# Side-chain substitutions in a nanobody designed against Schistosoma dynein light chain

Target, dynein light chain from Schistosoma: MENSKEKMEKMEHYAVEVTLEAMDQCTSHDSIADYIEKIFNTTYSGSWHCKVGKSFGSFDSYDSEYFFHYYIGNLAVFLYKSKQSTSLI

Starting nanobody (both chains numbered sequentially): QVQLVETGGGLVQPGGSLRLSCTASGFEFDSYLMTWYRQAPGKQRELVAIIGPSGAYTNYTDSVRGRFTISRDNTKNMVYLQMNSLKPEDTAVYYCNVGFQQSWGQGTQVTVSS

A model of the two together, with the target as the first chain:
């Protein structure tokens, strides 16, 4: 049985691997993000989202079950599993 | 300002070992994929090894697979390359790099010769 650290390490390993594949297959930041997002939604349960670029607005990682933020050169990647939204009003 | 300082090179006999170190500063090191490259005399610089931000992802060029091990210590902002079973064809200047960028430090010379 995998412990929590091993599970996170395997997910990060796969995230980096898929990002490198996406950079090989795709030419735009949006298509790289779509590639990664589709694979994570296929591979893991829940609702996964990916954003790719040089700079982003703020993200509220508190609303994420899993959150990965990393750089490959100048490419910034945010990859996260959202939690269910709760309406306050 | 990004700075990368490579150390640990030297002269070693075939079959010997060396451990290269790279000290990084000027950026949030633990968020970045890091690489090692090498350049032999008269050749183009080539990718040797890749390590992901946490160290979970690693990959190598075929000629060094099984002999070289890339690692990192995010508490010290260090990348390492353990080189075992060295061959004369491993003779080169070795460079660490942030991702696959074209910005290089001084490098460290590795010479494998009897």
């Amino acid at each position: 049985m995998e412990n929590s650290k091993e599970k996170m390490e395997k997910m990060e390993h796969y995230a980096v691997e898929v990002t490198l594949e996406a950079m090989d297959q795709c030419t735009s930041h949006d298509s790289i993000a779509d590639y990664i997002e589709k694979i994570f939604n296929t591979t893991y349960s829940g609702s996964w989202h990916c954003k790719v670029g040089k700079s982003f607005g703020s993200f509220d990682s508190y609303d994420s079950e899993y959150f990965f933020h990393y750089y490959i050169g100048n490419l910034a990647v945010f990859l996260y599993k959202s939690k269910q939204s709760t309406s306050l009003i | 300002q990004v700075q990368l300082v490579e150390t640990g090179g030297g002269l070693v006999q075939p079959g010997g070992s060396l451990r290269l170190s790279c000290t990084a500063s000027g950026f949030e090191f633990d968020s970045y994929l890091m690489t090692w490259y090498r350049q032999a005399p008269g050749k183009q610089r080539e990718l040797v090894a890749i390590i992901g931000p946490s160290g979970a992802y690693t990959n190598y060029t075929d000629s060094v697979r099984g002999r070289f091990t890339i690692s990192r210590d995010n508490t010290k902002n260090m990348v390492y390359l353990q080189m075992n079973s060295l061959k004369p064809e491993d003779t080169a200047v070795y460079y660490c790099n942030v991702g696959f960028q074209q910005s290089w430090g001084q490098g460290t010379q590795v010479t494998v010769s009897s």

All structures and outcomes here are computed predictions, and none has been tested by experiment.

## 1. Leu33 to Ile and Tyr57 to Asp

This variant of the nanobody is predicted to bind far less strongly than the baseline, here the starting design. Leu33, in CDR1, shares a backbone hydrogen bond with target Tyr71 and packs against target Ile72. Tyr57, in CDR2, covers His13, Val16, Glu17 and Leu20 on a target helix. The variant has no reliable pose, perhaps because Asp offers little nonpolar surface and brings negative charge near Glu17, although Ile33 may also contribute.

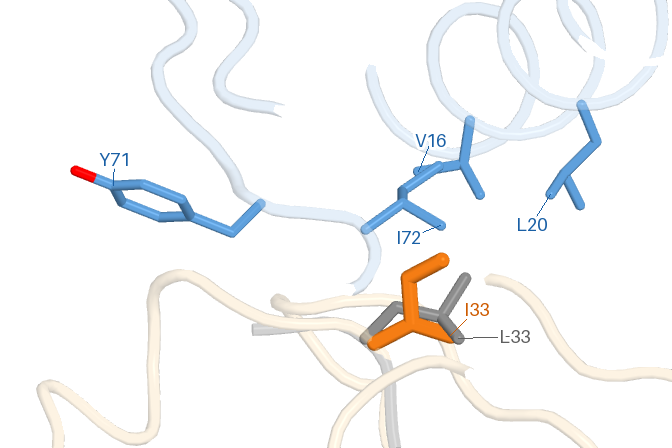
Leu33 to Ile overlaid on the earlier pose near target Val16, Leu20, Tyr71 and Ile72, with the old side chain gray, the new one orange and the target blue. In every panel, a dashed line is a polar contact in that particular model; some don't hold up in repeat predictions, and the text doesn't count them.

## 2. Tyr32 to Phe and Val98 to Ser

The model reports greatly impaired binding for this pair. In CDR1, Phe32 rests on target Tyr71 as Tyr did, and CDR3 position 98 still only grazes target Gly73. However, binder Phe100 loses target Leu20 and Ile72, and binder Gln101 no longer packs against Gly73. Val98 may therefore help hold CDR3 in shape.

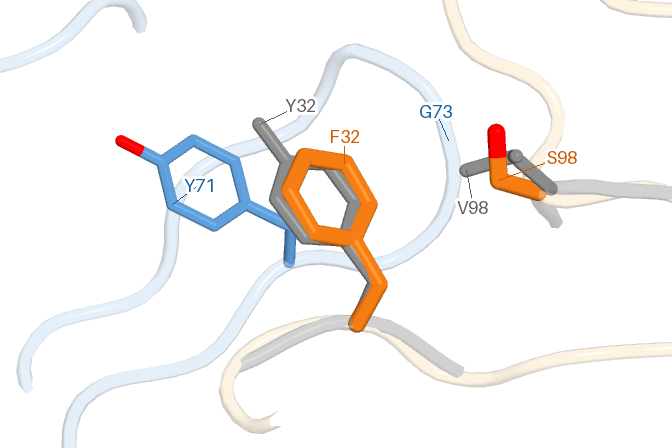
Tyr32 to Phe and Val98 to Ser beside target Tyr71 and Gly73.

## 3. Ser31 to Gly and Ala56 to Tyr

There is reason to expect that these substitutions make binding much weaker. Gly31, in CDR1, keeps the backbone hydrogen bond to target Tyr71 but gives up the packing against it. In CDR2, Tyr56 meets target Glu9 and His13, as Ala did. Lost packing, a looser backbone or crowding by the ring could each be responsible.

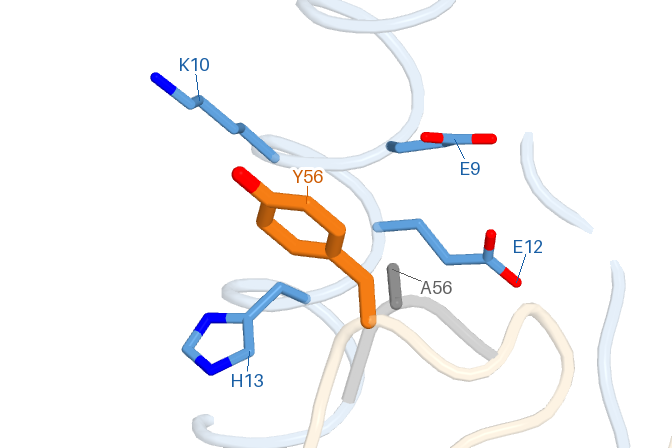
Ala56 to Tyr near target Glu9, Lys10, Glu12 and His13.

## 4. Ser31 to Tyr and Gly99 to Asp

The predicted effect on binding is detrimental. Tyr31 preserves the contacts with target Tyr71 and also reaches target His69. Asp99, like Gly, scarcely meets target Gly73, but binder Phe100 loses target Leu20 and binder Gln101 loses its packing on Gly73. Replacing a flexible glycine may distort CDR3 enough to outweigh any gain in CDR1.

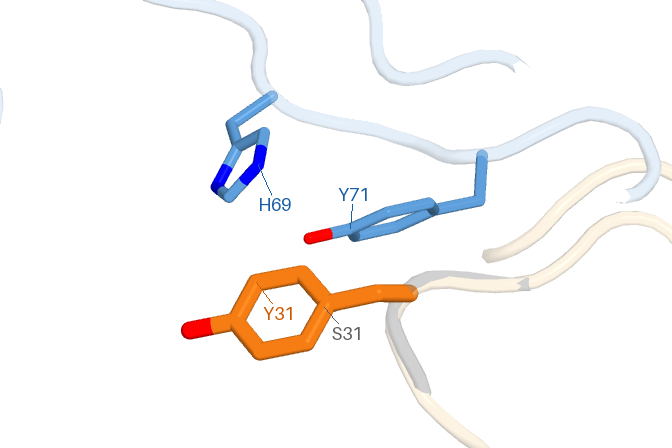
Ser31 to Tyr beside target His69 and Tyr71.

## 5. Pro53 to Leu and Phe100 to Ser

Against the target, this form is predicted to perform far worse than the baseline. Pro53, in CDR2, lies against target Tyr70, while Phe100, in CDR3, covers target Leu20 and Ile72. No dependable pose emerges. Ser cannot replace a large hydrophobic ring, and Leu lacks proline's backbone constraint, so either loss could matter.

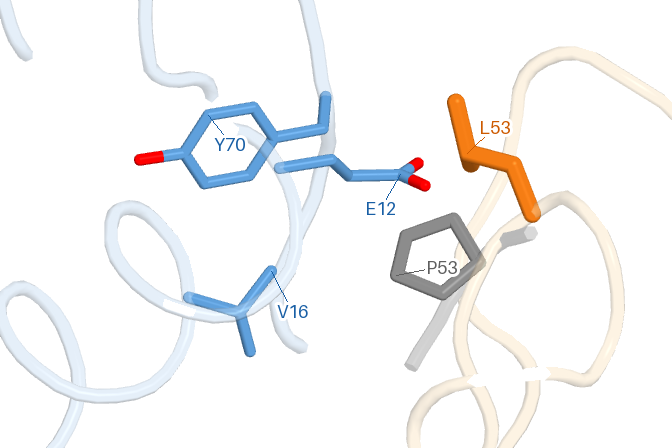
Pro53 to Leu near target Glu12, Val16 and Tyr70.

## 6. Tyr32 to Trp and Pro53 to Gly

Compared with the baseline, the variant is expected to bind much more weakly. The original residues pack against Tyr71 and Tyr70, respectively, on a target strand, whereas the variant cannot be placed with confidence. Trp may be too bulky, and Gly both removes packing surface and could loosen CDR2.

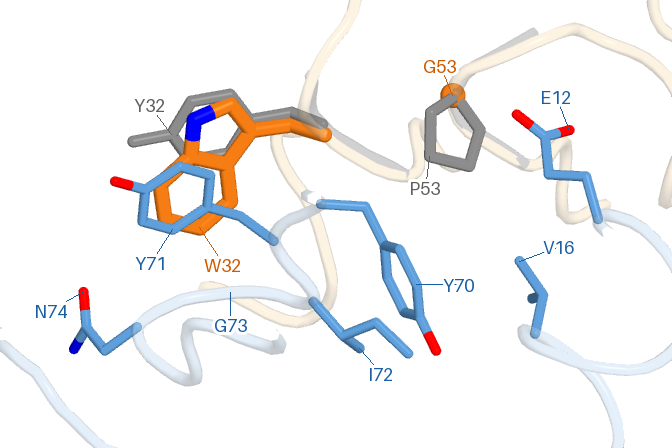
Tyr32 to Trp and Pro53 to Gly overlaid on the earlier pose near target Glu12, Val16 and Tyr70 to Asn74.

## 7. Leu33 to Tyr and Gln101 to Asn

Binding is predicted to be far less strong than in the baseline. The pose changes: position 33 leaves target Tyr71 and Ile72, instead hydrogen bonding to target Glu12 and packing against Val16 and Tyr70. In CDR3, Gln101 packs on target Gly73 and hydrogen bonds to Asn74, but the shorter Asn keeps no stable contact. The new interactions apparently do not compensate for the old arrangement.

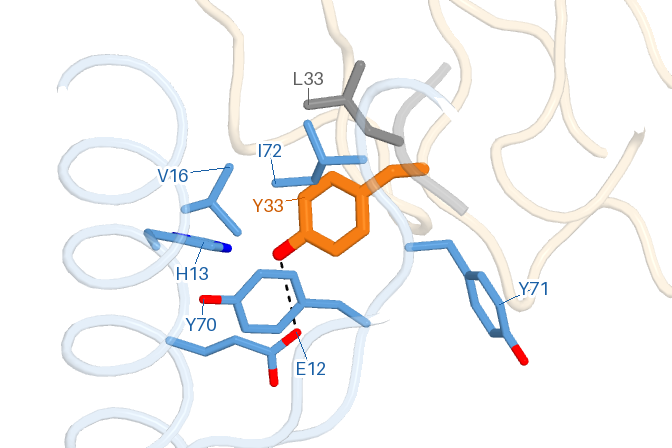
Leu33 to Tyr among target Glu12, His13, Val16, Tyr70, Tyr71 and Ile72.

## 8. Ser31 to Phe and Tyr32 to Phe

The model indicates improved binding, and this variant becomes the baseline. Phe31 retains the backbone hydrogen bond and packing with target Tyr71 and adds target His69, while Phe32 stays against Tyr71. A larger nonpolar side chain at 31 plausibly covers more of the strand, although the two contributions are not separated. The result also points to Ser98 as the likelier liability in variant 2.

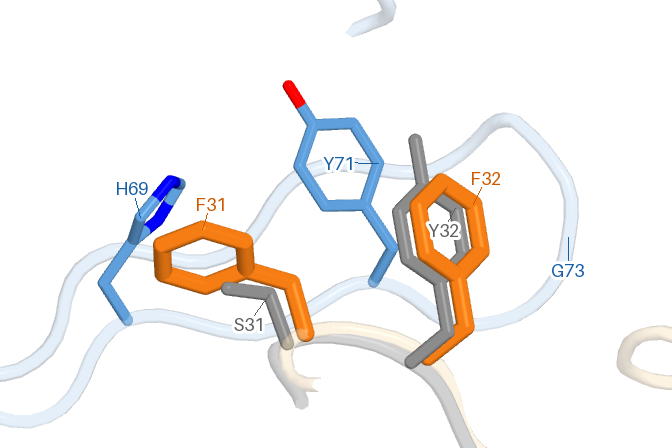
Ser31 to Phe and Tyr32 to Phe near target His69, Tyr71 and Gly73.

## 9. Tyr57 to Ala and Thr58 to Asp

These substitutions are expected to weaken binding greatly. Ala is too small to reproduce the coverage of target His13, Val16, Glu17 and Leu20 by Tyr57, whereas Thr58, also in CDR2, only brushes His13. The variant lacks a credible pose. Removing the ring is the likelier cause, though added negative charge near an acidic helix may contribute.

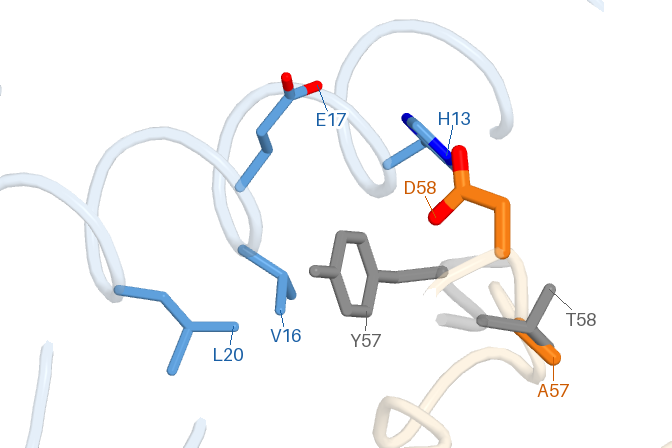
Tyr57 to Ala and Thr58 to Asp overlaid on the earlier pose near target His13, Val16, Glu17 and Leu20.

## 10. Phe31 to Ser and Tyr57 to Ile

The computed effect on binding is strongly detrimental. Phe31's packing on target His69 and Tyr71 and Tyr57's hold on the helix give way to an uncertain pose. Because Ser31 supports a pose in the starting design, suspicion falls on Ile57, which is hydrophobic but lacks the reach and flat face of Tyr.

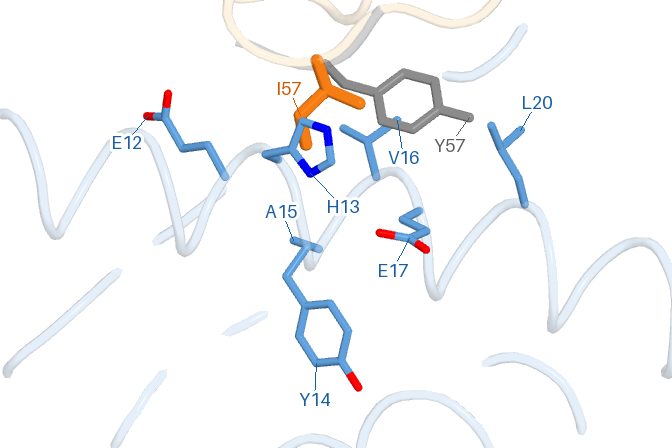
Tyr57 to Ile overlaid on the earlier pose beside target Glu12 to Glu17 and Leu20.

## 11. Leu33 to Phe and Ser54 to Tyr

This form is predicted to fare far worse than the baseline. There, Leu33 fits against target Leu20 and Ile72 while its backbone bonds to Tyr71, and Ser54, in CDR2, hydrogen bonds to target Glu12. With both enlarged, no reliable pose remains. Phe33 may overfill the space between helix and strand, but this pair alone cannot assign the cause.

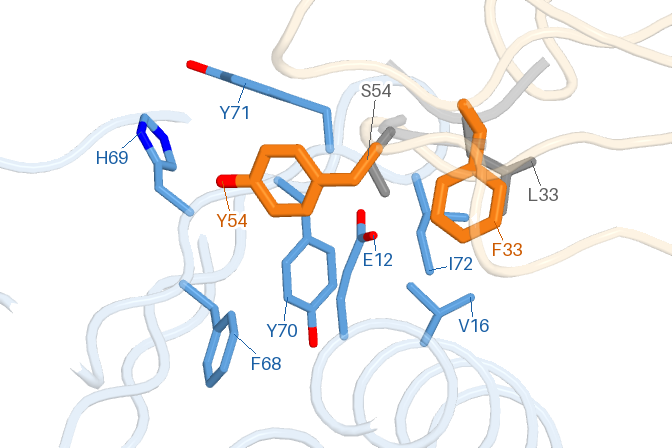
Leu33 to Phe and Ser54 to Tyr near target Glu12, Val16 and Phe68 to Ile72.

## 12. Leu33 to Met and Pro53 to Lys

Set against the baseline, the variant is modelled as a much weaker binder. It adopts a different pose, in which Met33 packs on target Glu12 and His13 instead of Leu20 and Ile72, and the backbone bond to Tyr71 is gone. Lys53 forms a salt bridge with Glu12 in place of proline's contact with target Tyr70. Charge pairing seems a poor substitute for the original fit.

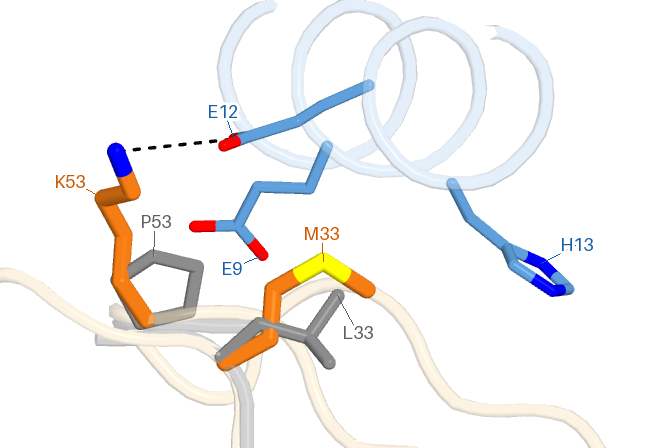
Leu33 to Met and Pro53 to Lys near target Glu9, Glu12 and His13, with the old binder overlaid on the new pose.

## 13. Phe31 to Leu and Ser54 to Tyr

This variant is predicted to bind more strongly than the baseline, and replaces it. Leu31 keeps Phe's contacts with target His69 and Tyr71, so a ring appears unnecessary there. Tyr54 trades the hydrogen bond to target Glu12 for packing against Glu12 and Phe68, and binder Pro53 gains target Val16. Broader coverage of helix and strand may explain the gain, though Leu31 may share the credit. In hindsight, Phe33 is the likelier problem in variant 11.

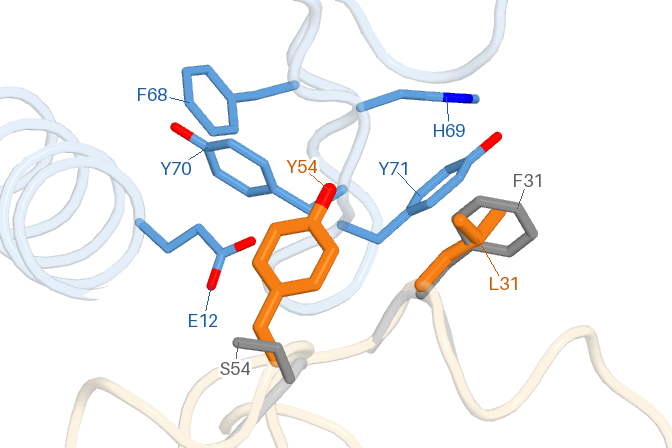
Phe31 to Leu and Ser54 to Tyr beside target Glu12, Phe68, His69, Tyr70 and Tyr71.

## 14. Tyr57 to Leu and Val98 to His

The model reports severely impaired binding, with no trustworthy pose. Leu probably cannot span the target helix from His13 to Leu20 as Tyr does. Val98 only grazes target Gly73, but a larger, polar His could disturb CDR3.

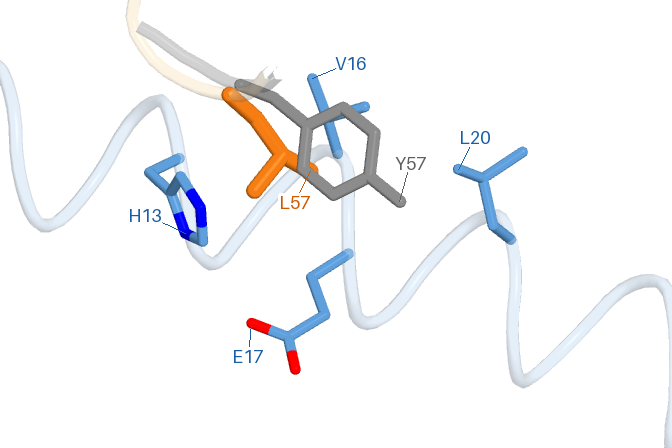
Tyr57 to Leu overlaid on the earlier pose near target His13, Val16, Glu17 and Leu20.

## 15. Tyr54 to Leu and Tyr57 to Met

There is reason to expect far weaker binding from this pair. It removes the CDR2 ring that packs on target Glu12 and Phe68 and the one that covers His13, Val16, Glu17 and Leu20, leaving the pose unresolved. Since position 54 supports a pose even as Ser, the flexible Met57 is the more probable cause.

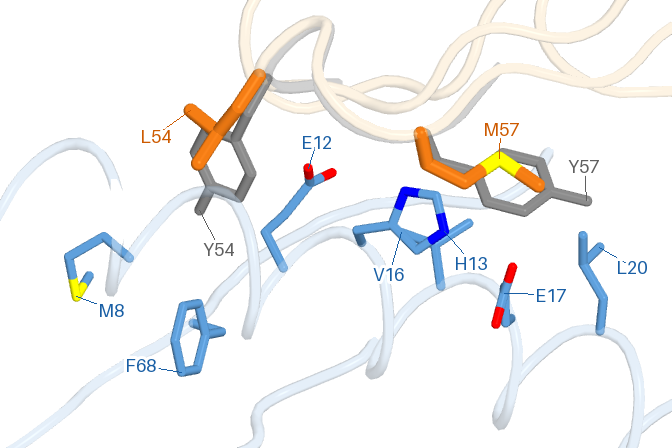
Tyr54 to Leu and Tyr57 to Met near target Met8, Glu12, His13, Val16, Glu17, Leu20 and Phe68.

## 16. Leu31 to Arg and Tyr57 to Ile

The predicted effect on binding is highly unfavorable. Arg introduces charge where Leu packs against target His69 and Tyr71, and Ile again removes the ring from the target helix. As in variant 10, which shares Ile57, no convincing pose is found, so little can be concluded about Arg31 itself.

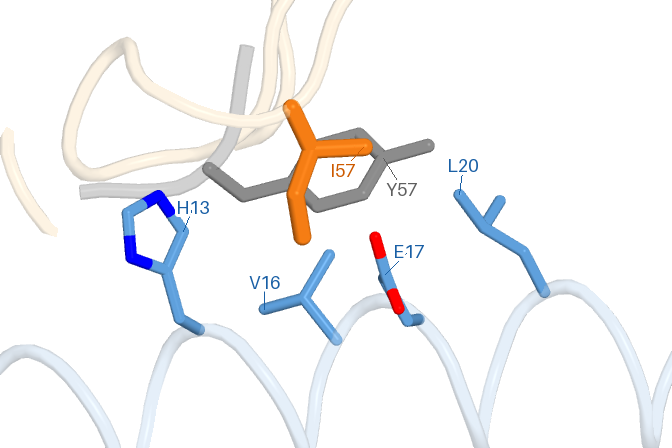
Tyr57 to Ile beside target His13, Val16, Glu17 and Leu20.

## What the predictions favor

The best design is variant 13, which carries Ser31 to Leu, Tyr32 to Phe and Ser54 to Tyr. Its interface is modelled with confidence, and it is predicted to bind far better than the starting design.

Final sequence: QVQLVETGGGLVQPGGSLRLSCTASGFEFDLFLMTWYRQAPGKQRELVAIIGPYGAYTNYTDSVRGRFTISRDNTKNMVYLQMNSLKPEDTAVYYCNVGFQQSWGQGTQVTVSS

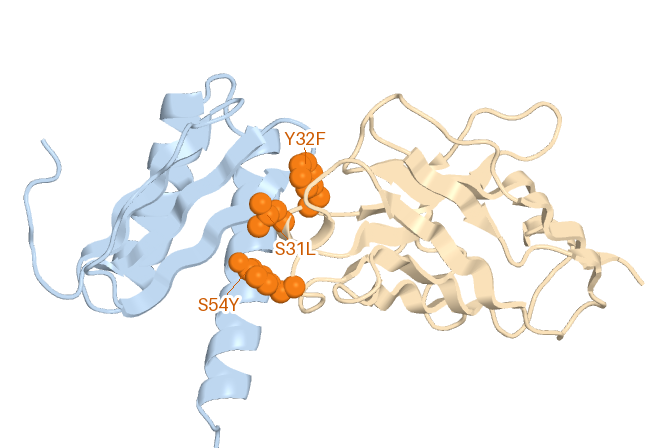
The final complex, with the target pale blue, the binder pale orange and side chains that differ from the start as orange spheres.

The predictions favor a binder that bonds to the target strand while covering the adjacent helix. In CDR1, positions 31 and 33 make backbone hydrogen bonds to target Tyr71. They are best served by a sizeable nonpolar side chain at 31, against target His69, and by Leu at 33, against target Leu20 and Ile72. Phe32 between them rests on Tyr71.

In CDR2, the favored residues are Pro53 against target Val16 and Tyr70, Tyr54 against Glu12 and Phe68, a small Ala56, and Tyr57 across His13, Val16, Glu17 and Leu20. In CDR3, Phe100 supplies a hydrophobic ring for target Leu20 and Ile72, and Gln101 has the length to hydrogen bond to target Asn74.

Because every variant carries two substitutions, individual preferences remain inferences. The predictions argue most consistently against replacing binder Tyr57 with smaller or aliphatic residues, and against changing Leu33 or Pro53, even for a new hydrogen bond or salt bridge. They also discourage polar replacements for binder Val98 and Gly99, which hardly contact the target but may position the residues that do.